# Substitutions at a nanobody's interface with a Rap1a domain

The target is a Rap1a immunity protein domain-containing protein from Burkholderiaceae.

Target sequence: MSESEWDSVLTHIDSGNAAWVALVPKLAAGTDGGNSEDLGIGLAYALPKNPKAVLQAIDPDNGPVLGVSRVCSAPFIEDTVKDIPAYIKRAKVALSKVRDPSLQDVKKACLAELAKP

Starting nanobody, numbered sequentially along the chain: EVQLVESGGGVVQPGGSLRLSCAASGFAISDNTMYWYRQAAGIERELIASIRASGITKYVDSVKGRFTISRDNSENTMYLQMNSLRAEDTGLYYCATLYWSNNKNIDVWGQGTLVTVSS

Computed backbone of the complex, before any changes:
């Protein structure tokens, strides 16, 4: 896969596209171990846009890449998102709307992680 | 221990070139997104370029076509090639990364290297 093709994949994930977000665990596990950081950050970008899909893609068996403490930690260095406090507020609001009973435990963990200073 | 050290800053005339280096220790740059920032006097530090673990690069509009980020994974060193320098490029240049350890993200910053473009 070329760099431009990979950039296109990451752009789809970052946008919160449900089909692409659902592929993240498979991409992390099998296709390019060196690119796993990109995928975790992509889920963080997607979180306020499609919280349900992101919660479904969180994988406790791959905690360093796709775990709650990675994906829900606002893993951005300054200026990579323009306003980190605003991102956190948007993510919390988006998560509050997820009602799927199977996701409530991971949702609660994600909200707790976002609440850390 | 995790550390970033910038070098290569200096004084150059407008239109000139400089190459900055960012030497990393304690982690592999190939596993992390690496960033270049600059800070002019009296202004907040700004992101200017990044290179993802995959090798994908991105630039802010003000440096596109003039600056090139690259890395040498065998030397664990990132570079910023700066061409066609302008007075507004004067500032302190930092490299940075977000390092994952012990279930948290840690901001890692170098001390900065000064670039002066004298008119």
């Amino acid at each position: 896969m070329s760099e431009s093709e990979w950039d296109s994949v990451l752009t789809h994930i970052d946008s919160g596209n449900a089909a692409w977000v659902a592929l993240v665990p498979k991409l992390a596990a099998g296709t390019d171990g060196g690119n796993s950081e990109d995928l975790g950050i992509g889920l963080a970008y997607a979180l306020p846009k499609n919280p349900k899909a992101v919660l479904q893609a969180i994988d406790p068996d791959n905690g360093p890449v796709l775990g709650v403490s990675r994906v829900c930690s606002a893993p951005f260095i300054e200026d990579t998102v323009k306003d980190i406090p605003a991102y956190i507020k948007r993510a919390k609001v988006a998560l509050s709307k997820v009602r799927d009973p199977s996701l409530q435990d991971v949702k609660k963990a994600c909200l707790a992680e976002l609440a850390k200073p | 221990e995790v550390q970033l050290v910038e070098s290569g800053g200096g004084v150059v005339q407008p239109g000139g070139s400089l190459r900055l280096s960012c030497a990393a220790s304690g982690f592999a740059i190939s596993d992390n997104t690496m960033y270049w920032y600059r800070q002019a006097a009296g202004i907040e530090r700004e992101l200017i370029a990044s290179i993802r673990a995959s090798g994908i690069t991105k630039y802010v509009d003000s440096v596109k076509g003039r600056f090139t980020i690259s890395r040498d994974n065998s030397e664990n060193t990132m570079y910023l090639q700066m061409n066609s320098l302008r007075a507004e490029d004067t500032g302190l240049y930092y490299c940075a990364t977000l390092y994952w350890s012990n279930n948290k993200n840690i901001d890692v910053w170098g001390q900065g290297t000064l670039v002066t473009v004298s008119s």

Both the structures and the binding outcomes here are predictions, and nothing was measured.

## The framework face and the CDR loops

The first candidate, Tyr35Asn/Thr97Phe, is predicted to bind worse than the start. The nanobody's Tyr35, in CDR1, lies against target Ile77 and Thr80, while its CDR3 Thr97 only grazes Ile77. The candidate has no reliable pose. Losing the aromatic ring at 35 or crowding position 97 could be responsible, and the starting design stays.

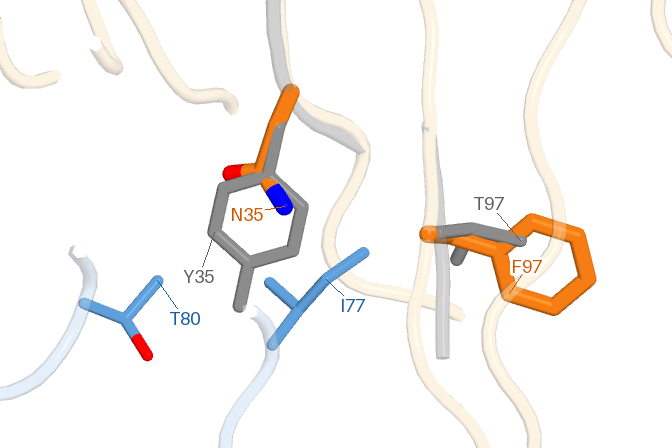
Tyr35Asn/Thr97Phe laid onto the earlier pose near target Ile77 and Thr80, with old side chains gray, new ones orange and target residues blue. Here and below, any dashes link polar atoms that lie close in one sampled model; some don't hold up in repeat predictions, and the text doesn't count them.

With Ala53Gly/Asn103Tyr, the modelled interface improves. CDR2 position 53 remains lightly in touch with target Gly34 and Glu37, and in CDR3, Tyr103 rests on target Ser69 as the asparagine did. Glycine may ease a tight approach to the target helix, or the ring may cover more surface. Both are carried forward in the best design so far.

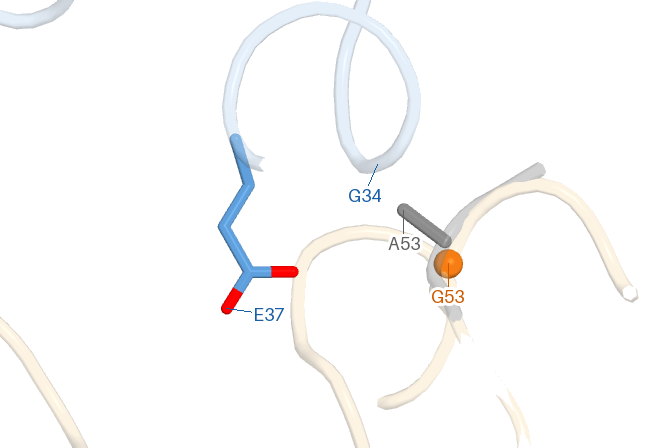
Ala53Gly beside target Gly34 and Glu37.

Next comes Thr33Ser/Trp100Tyr, and computed binding goes down sharply. In the best design so far, CDR1 Thr33 hydrogen-bonds to target Glu37 through backbone and side chain, and CDR3 Trp100 covers target Pro64, Ser69 and Arg70. Both substitutions are conservative, yet the candidate cannot be placed with confidence, and the contacts do not say why. The pair is dropped.

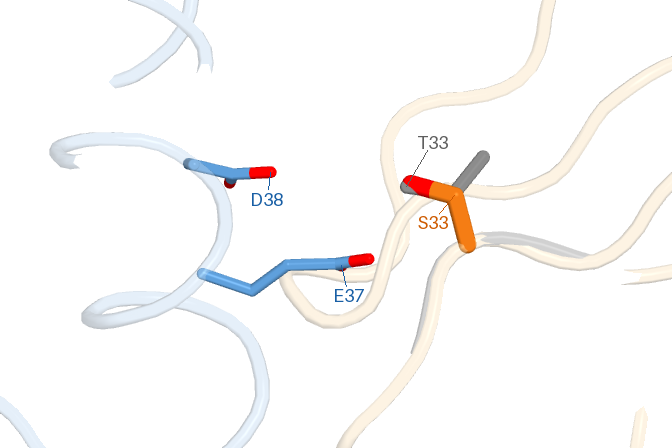
Thr33Ser laid onto the earlier pose, with target Glu37 and Asp38.

## CDR1 and CDR2 at the acidic helix

Ala28Thr/Ser54Gly leaves computed binding about the same and is not adopted. CDR1 position 28 has no steady contact with either residue in place. In CDR2, Ser54's hydrogen bond to target Asp38 gives way to glancing contacts with Glu3, Gly34, Asn35 and Asp38, and nanobody Arg52 comes off target Leu10. This suggests that the serine hydroxyl is dispensable here.

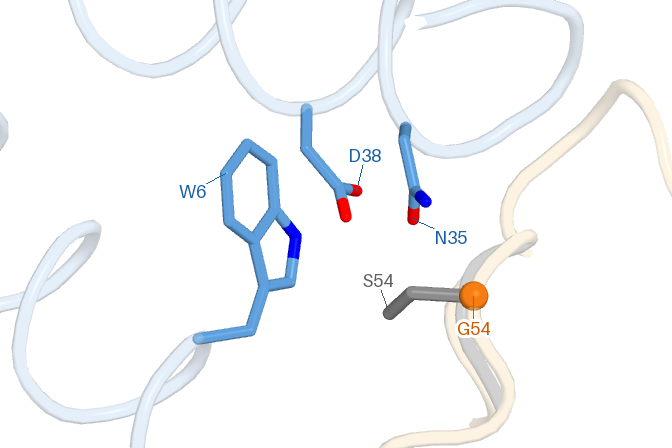
Ser54Gly among target Trp6, Asn35 and Asp38.

The Asn32Ile/Gly55Gln candidate is predicted to bind worse and is set aside. The original residues only brush the target, Asn32 at Glu37 and Gly55 at Glu3, and their replacements yield no dependable pose. Such light contacts explain little, though the substitutions may alter the shapes of CDR1 and CDR2.

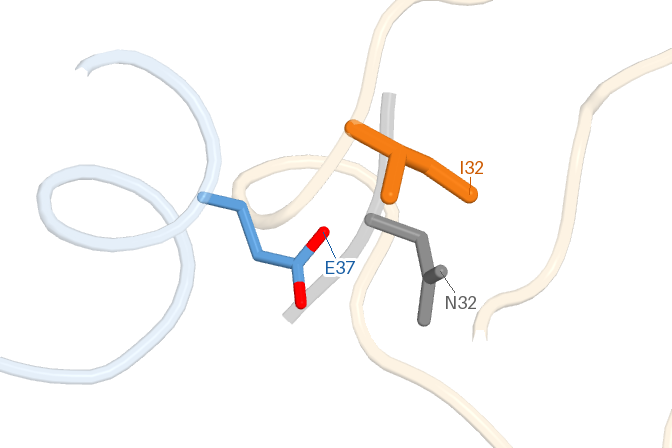
Asn32Ile next to target Glu37.

Under Asp31Arg/Ser54Arg, the modelled interface deteriorates badly. Nanobody Asp31 sits against target Gly33, and Ser54 bonds to target Asp38, but the candidate has no trustworthy placement. Arginine is complementary in charge to this acidic helix, so the trouble may be finding room for such long side chains. Neither is kept.

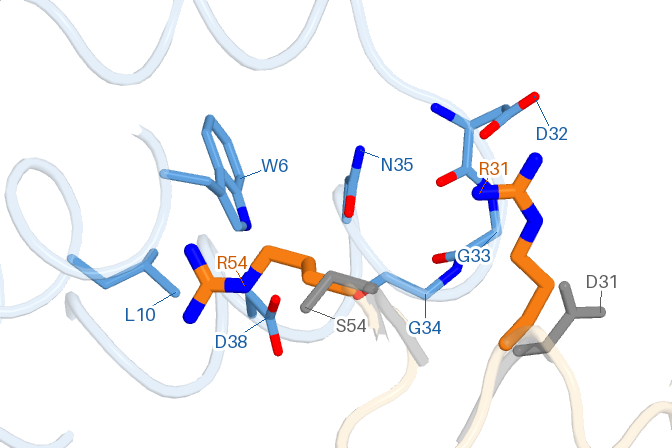
Asp31Arg/Ser54Arg overlaid on the earlier pose, near target Trp6, Gly33, Gly34 and Asp38.

Thr33Ser/Ser54Gly is predicted to bind better and becomes the best design so far. Ser33 preserves threonine's backbone and side-chain hydrogen bonds to target Glu37. In place of the serine's bond to target Asp38, Gly54 uses its backbone to bond to both Asp38 and the backbone of target Gly34.

Neighbouring nanobody residues gain too: Gly53 bonds through its backbone to Asp38, Arg52 bonds to that residue's backbone while leaving target Leu10, and Ile56 meets target Glu3. The smaller side chains plausibly let CDR2 settle against the helix. Neither substitution brought a gain with its earlier partner, so they may work together.

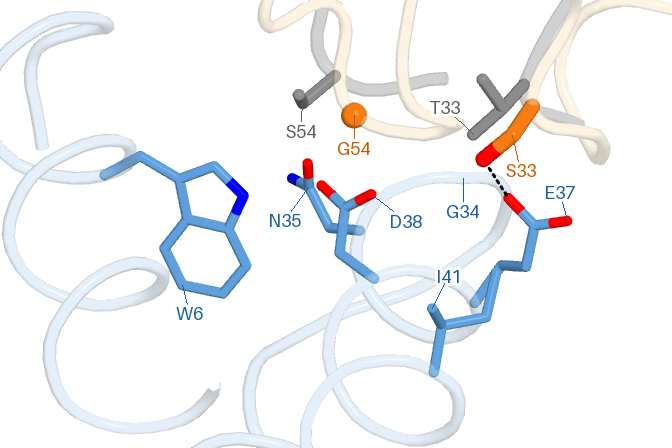
Thr33Ser/Ser54Gly with target Gly34, Glu37, Asp38 and their neighbours.

## The CDR2 turn and the CDR3 patch

For Gly53Ser/Asn105Tyr, computed binding goes down steeply, and the pair is discarded. The nanobody's Gly53 backbone bonds to target Glu37 and Asp38, while its CDR3 Asn105 bonds to target Ser73 and leans on Pro75. No reliable pose emerges afterwards. Serine could crowd the turn, and tyrosine is probably too long to reproduce asparagine's bonds.

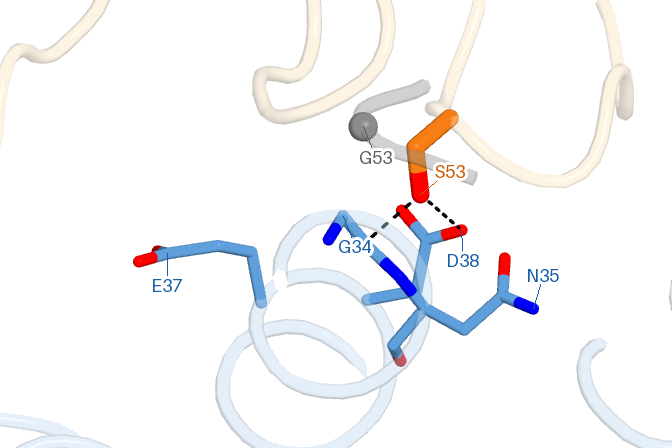
Gly53Ser beside target Gly34, Asn35, Glu37 and Asp38.

Asn32Tyr/Lys104Arg is predicted to bind far worse, so the best design so far stands. Nanobody Asn32 only skims target Glu37, and Lys104 in CDR3 has no lasting target contact. With the candidate's placement uncertain as well, the contacts leave this loss unexplained.

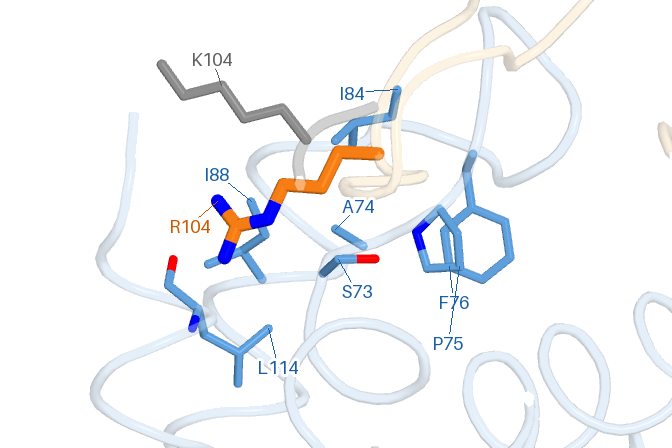
Lys104Arg laid onto the earlier pose, with target Ser73, Pro75 and Phe76 among the residues drawn.

When Asp31Lys/Gly53His is introduced, the modelled interface deteriorates severely, and neither substitution is retained. Nanobody Asp31 has only faint contact with target Gly33, Gly34 and Glu37, whereas the Gly53 backbone bonds to target Glu37 and Asp38. A histidine ring might disrupt that close approach, but there is no confident structure to confirm it or to clear the lysine.

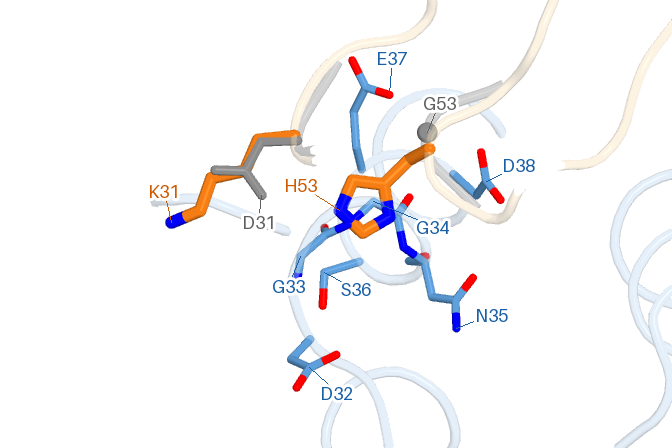
Asp31Lys/Gly53His overlaid on the earlier pose along target Asp32 to Asp38.

Trp100Tyr/Ser101Gly, both in CDR3, sends computed binding far down and is dropped. Trp100 lies on target Ser69 and Arg70, and Ser101 makes no steady contact. The candidate finds no convincing pose. Glycine might loosen the loop that presents the aromatic ring, although its effect cannot be separated from the change of ring.

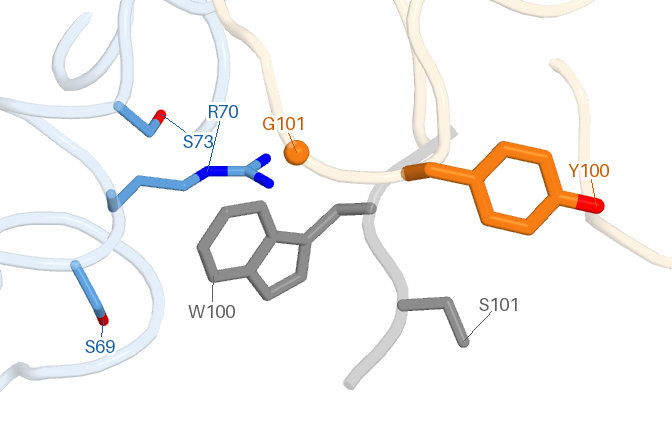
Trp100Tyr/Ser101Gly laid onto the earlier pose by target Ser69, Arg70 and Ser73.

The CDR1 pair Ser30Gly/Ser33Val is predicted to bind much worse and is not kept. Ser30 shares a backbone hydrogen bond with target Gly34, and Ser33 bonds to target Glu37. The new contacts cannot be assigned reliably, but valine has no hydroxyl to offer the carboxylate, and glycine may make the loop too mobile.

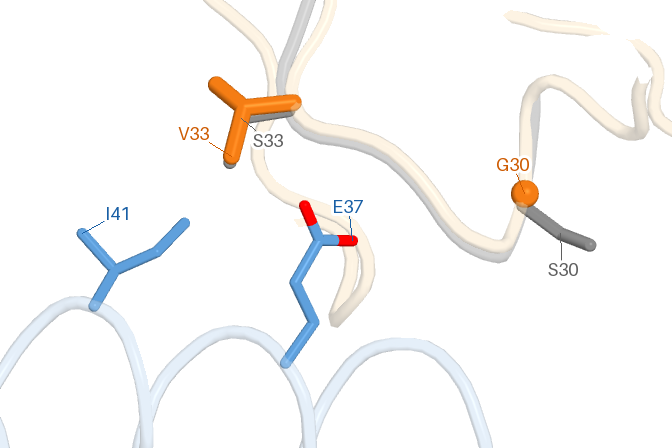
Ser30Gly/Ser33Val with target Glu37 and Ile41.

With Trp100Tyr/Asp107Ala, computed binding goes up, and both join the best design so far. Tyr100 keeps tryptophan's packing against target Ser69 and Arg70 and adds a hydrogen bond to Ser69. Further along CDR3, Asp107 presses on target Ile77, which Ala107 touches only lightly.

Removing a charge from beside a hydrophobic side chain may lower the cost of burying that patch. Since Trp100Tyr appears in two earlier losing pairs, its new bond is no guarantee of a gain. Ala107 may matter, but it is never tested alone.

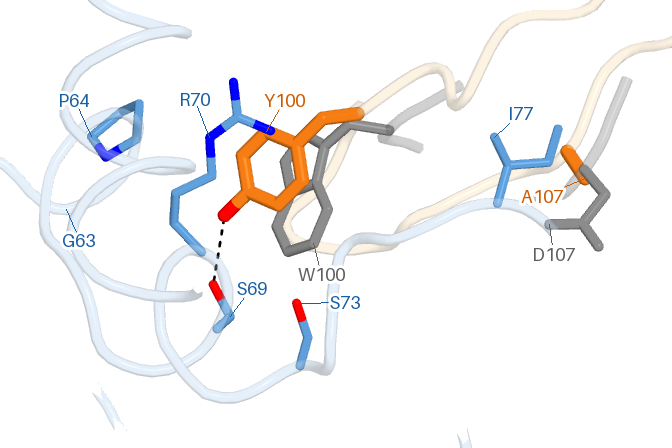
Trp100Tyr/Asp107Ala near target Pro64, Ser69, Arg70 and Ile77.

## Around target Glu37, Asp38 and Ser69

Ser33Met/Gly55Asn makes the modelled interface deteriorate greatly, and the pair is rejected. Met33 loses serine's bonds to target Glu37 and merely grazes Ile41, Tyr45 and Thr80. Asn55 trades glycine's light touch on target Glu3 for a backbone bond to Asp7.

Nanobody Asp31, Tyr37 and Arg52 gain packing on target Gly34, Ile77 and Ile41, respectively. However, Arg52 stops packing against target Asp38, and Gly54 loses its bonds to target Gly34 and Asp38. The scattered gains apparently cannot replace that polar network.

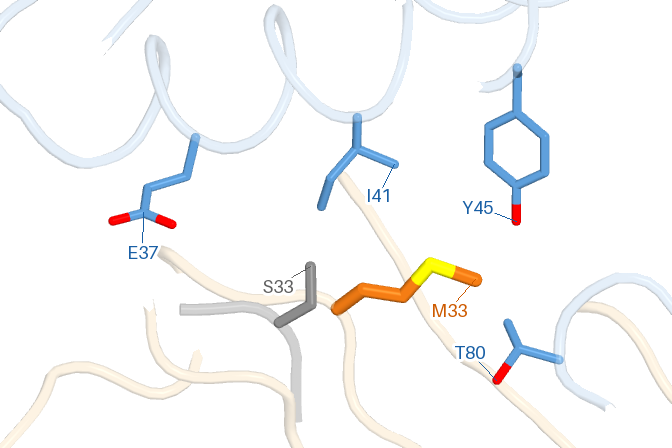
Ser33Met among target Glu37, Ile41, Tyr45 and Thr80.

The Asn32Tyr/Thr97Val candidate is predicted to bind better and is carried forward. Before and after, nanobody position 32 just brushes target Glu37 and position 97 just brushes target Ile77, so the contacts do not explain the gain. Valine keeps threonine's branched shape without the hydroxyl, which might suit local packing. Tyr32 also appears in the losing pair with Lys104Arg, so it is tolerated in at least some settings.

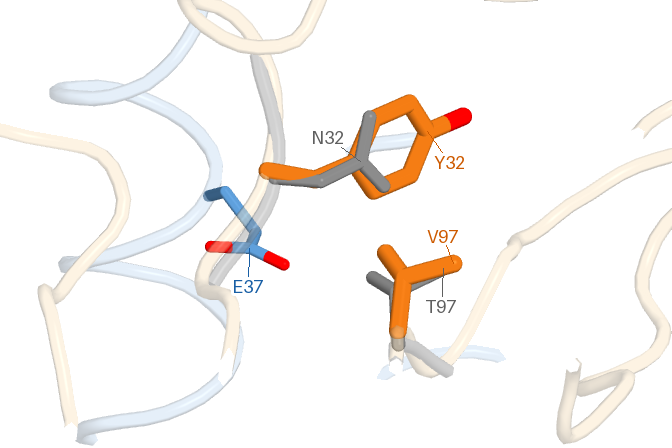
Asn32Tyr/Thr97Val with target Glu37.

Gly54Ser/Tyr100Trp restores two starting residues, and computed binding goes down a long way. Ser54 bonds to target Asp38, but glycine's backbone bonds to Gly34 and Asp38 disappear. Trp100 rests on target Ser69 and Arg70 without tyrosine's hydrogen bond or its Pro64 contact.

Nanobody Arg52 and Gly53 also lose hydrogen bonds to target Asp38, and Arg52 leaves target Tyr45. A new salt bridge from nanobody Lys58 to target Asp7 seems not to compensate. Either reversal could contribute, and neither is kept.

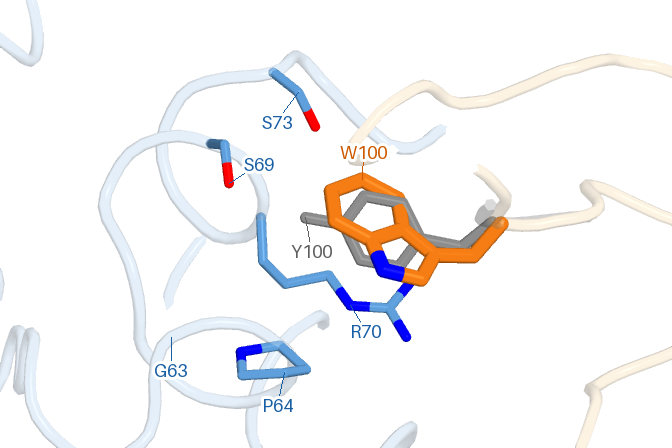
Tyr100Trp beside target Pro64, Ser69 and Arg70.

With Gly53Tyr/Gly55Ser, the modelled interface deteriorates sharply, and the pair is left behind. Tyr53 retains the backbone bond to target Asp38 and adds packing on Asn35, while Ser55 turns a faint contact with target Glu3 into a hydrogen bond. Yet nanobody Gly54 loses its bond to target Gly34, Arg52 comes off target Tyr45, and framework Leu47 loses its bond to target Asp79. Extra bulk in the turn may shift the whole nanobody.

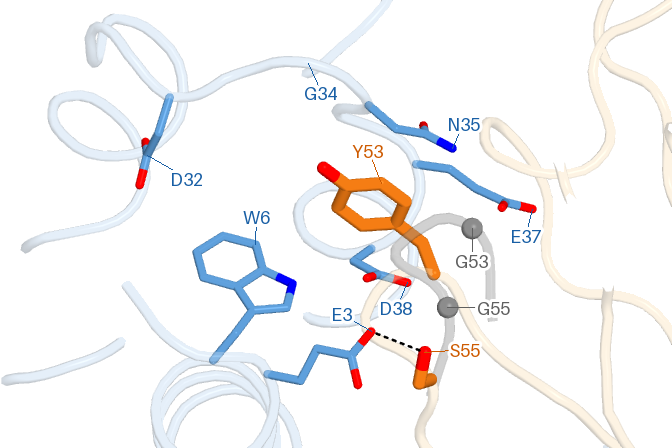
Gly53Tyr/Gly55Ser near target Glu3, Gly34, Asn35 and Asp38.

## The whole interface

The best design overall is Asn32Tyr/Thr33Ser/Ala53Gly/Ser54Gly/Thr97Val/Trp100Tyr/Asn103Tyr/Asp107Ala. It has a confidently modelled interface and is predicted to bind far better than the start.

Its sequence: EVQLVESGGGVVQPGGSLRLSCAASGFAISDYSMYWYRQAAGIERELIASIRGGGITKYVDSVKGRFTISRDNSENTMYLQMNSLRAEDTGLYYCAVLYYSNYKNIAVWGQGTLVTVSS

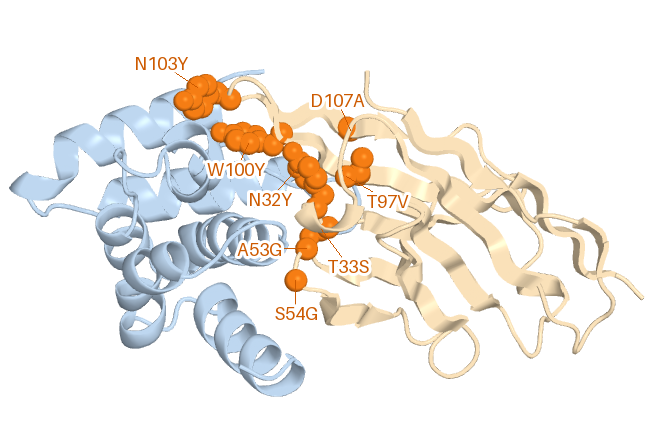
The final complex, with the target pale blue, the nanobody pale orange and side chains that differ from the start as orange spheres.

At the target's acidic helix, the predictions favor small residues and close backbone contact. That means a small hydroxyl side chain at nanobody position 33 for target Glu37, and glycines at 53 and 54 for backbone bonds around target Gly34 and Asp38. Beside them, nanobody Arg52 forms salt bridges with target Asp14 and Asp38.

In CDR3, they favor tyrosines at 100 and 103 over target Ser69, along with small nonpolar residues at 97 and 107 near target Ile77. Asn105 supplies a short polar side chain for target Ser73, and Leu98 covers target Pro75 and Phe76. The nanobody's aromatic Tyr35, Tyr37 and Trp109, with Arg45 and Leu47, hold the target stretch from Ile77 to Thr80, though of these five only Tyr35 is varied.

The predictions argue against bulk at 53 and 54, hydrophobic replacements at 33, and new contacts bought at the expense of the bonds to target Gly34, Glu37 and Asp38. Candidates that replace nanobody Gly55 or put a positive charge at 31 also fare worse. Every substitution comes paired with another, so these preferences describe combinations more firmly than single residues.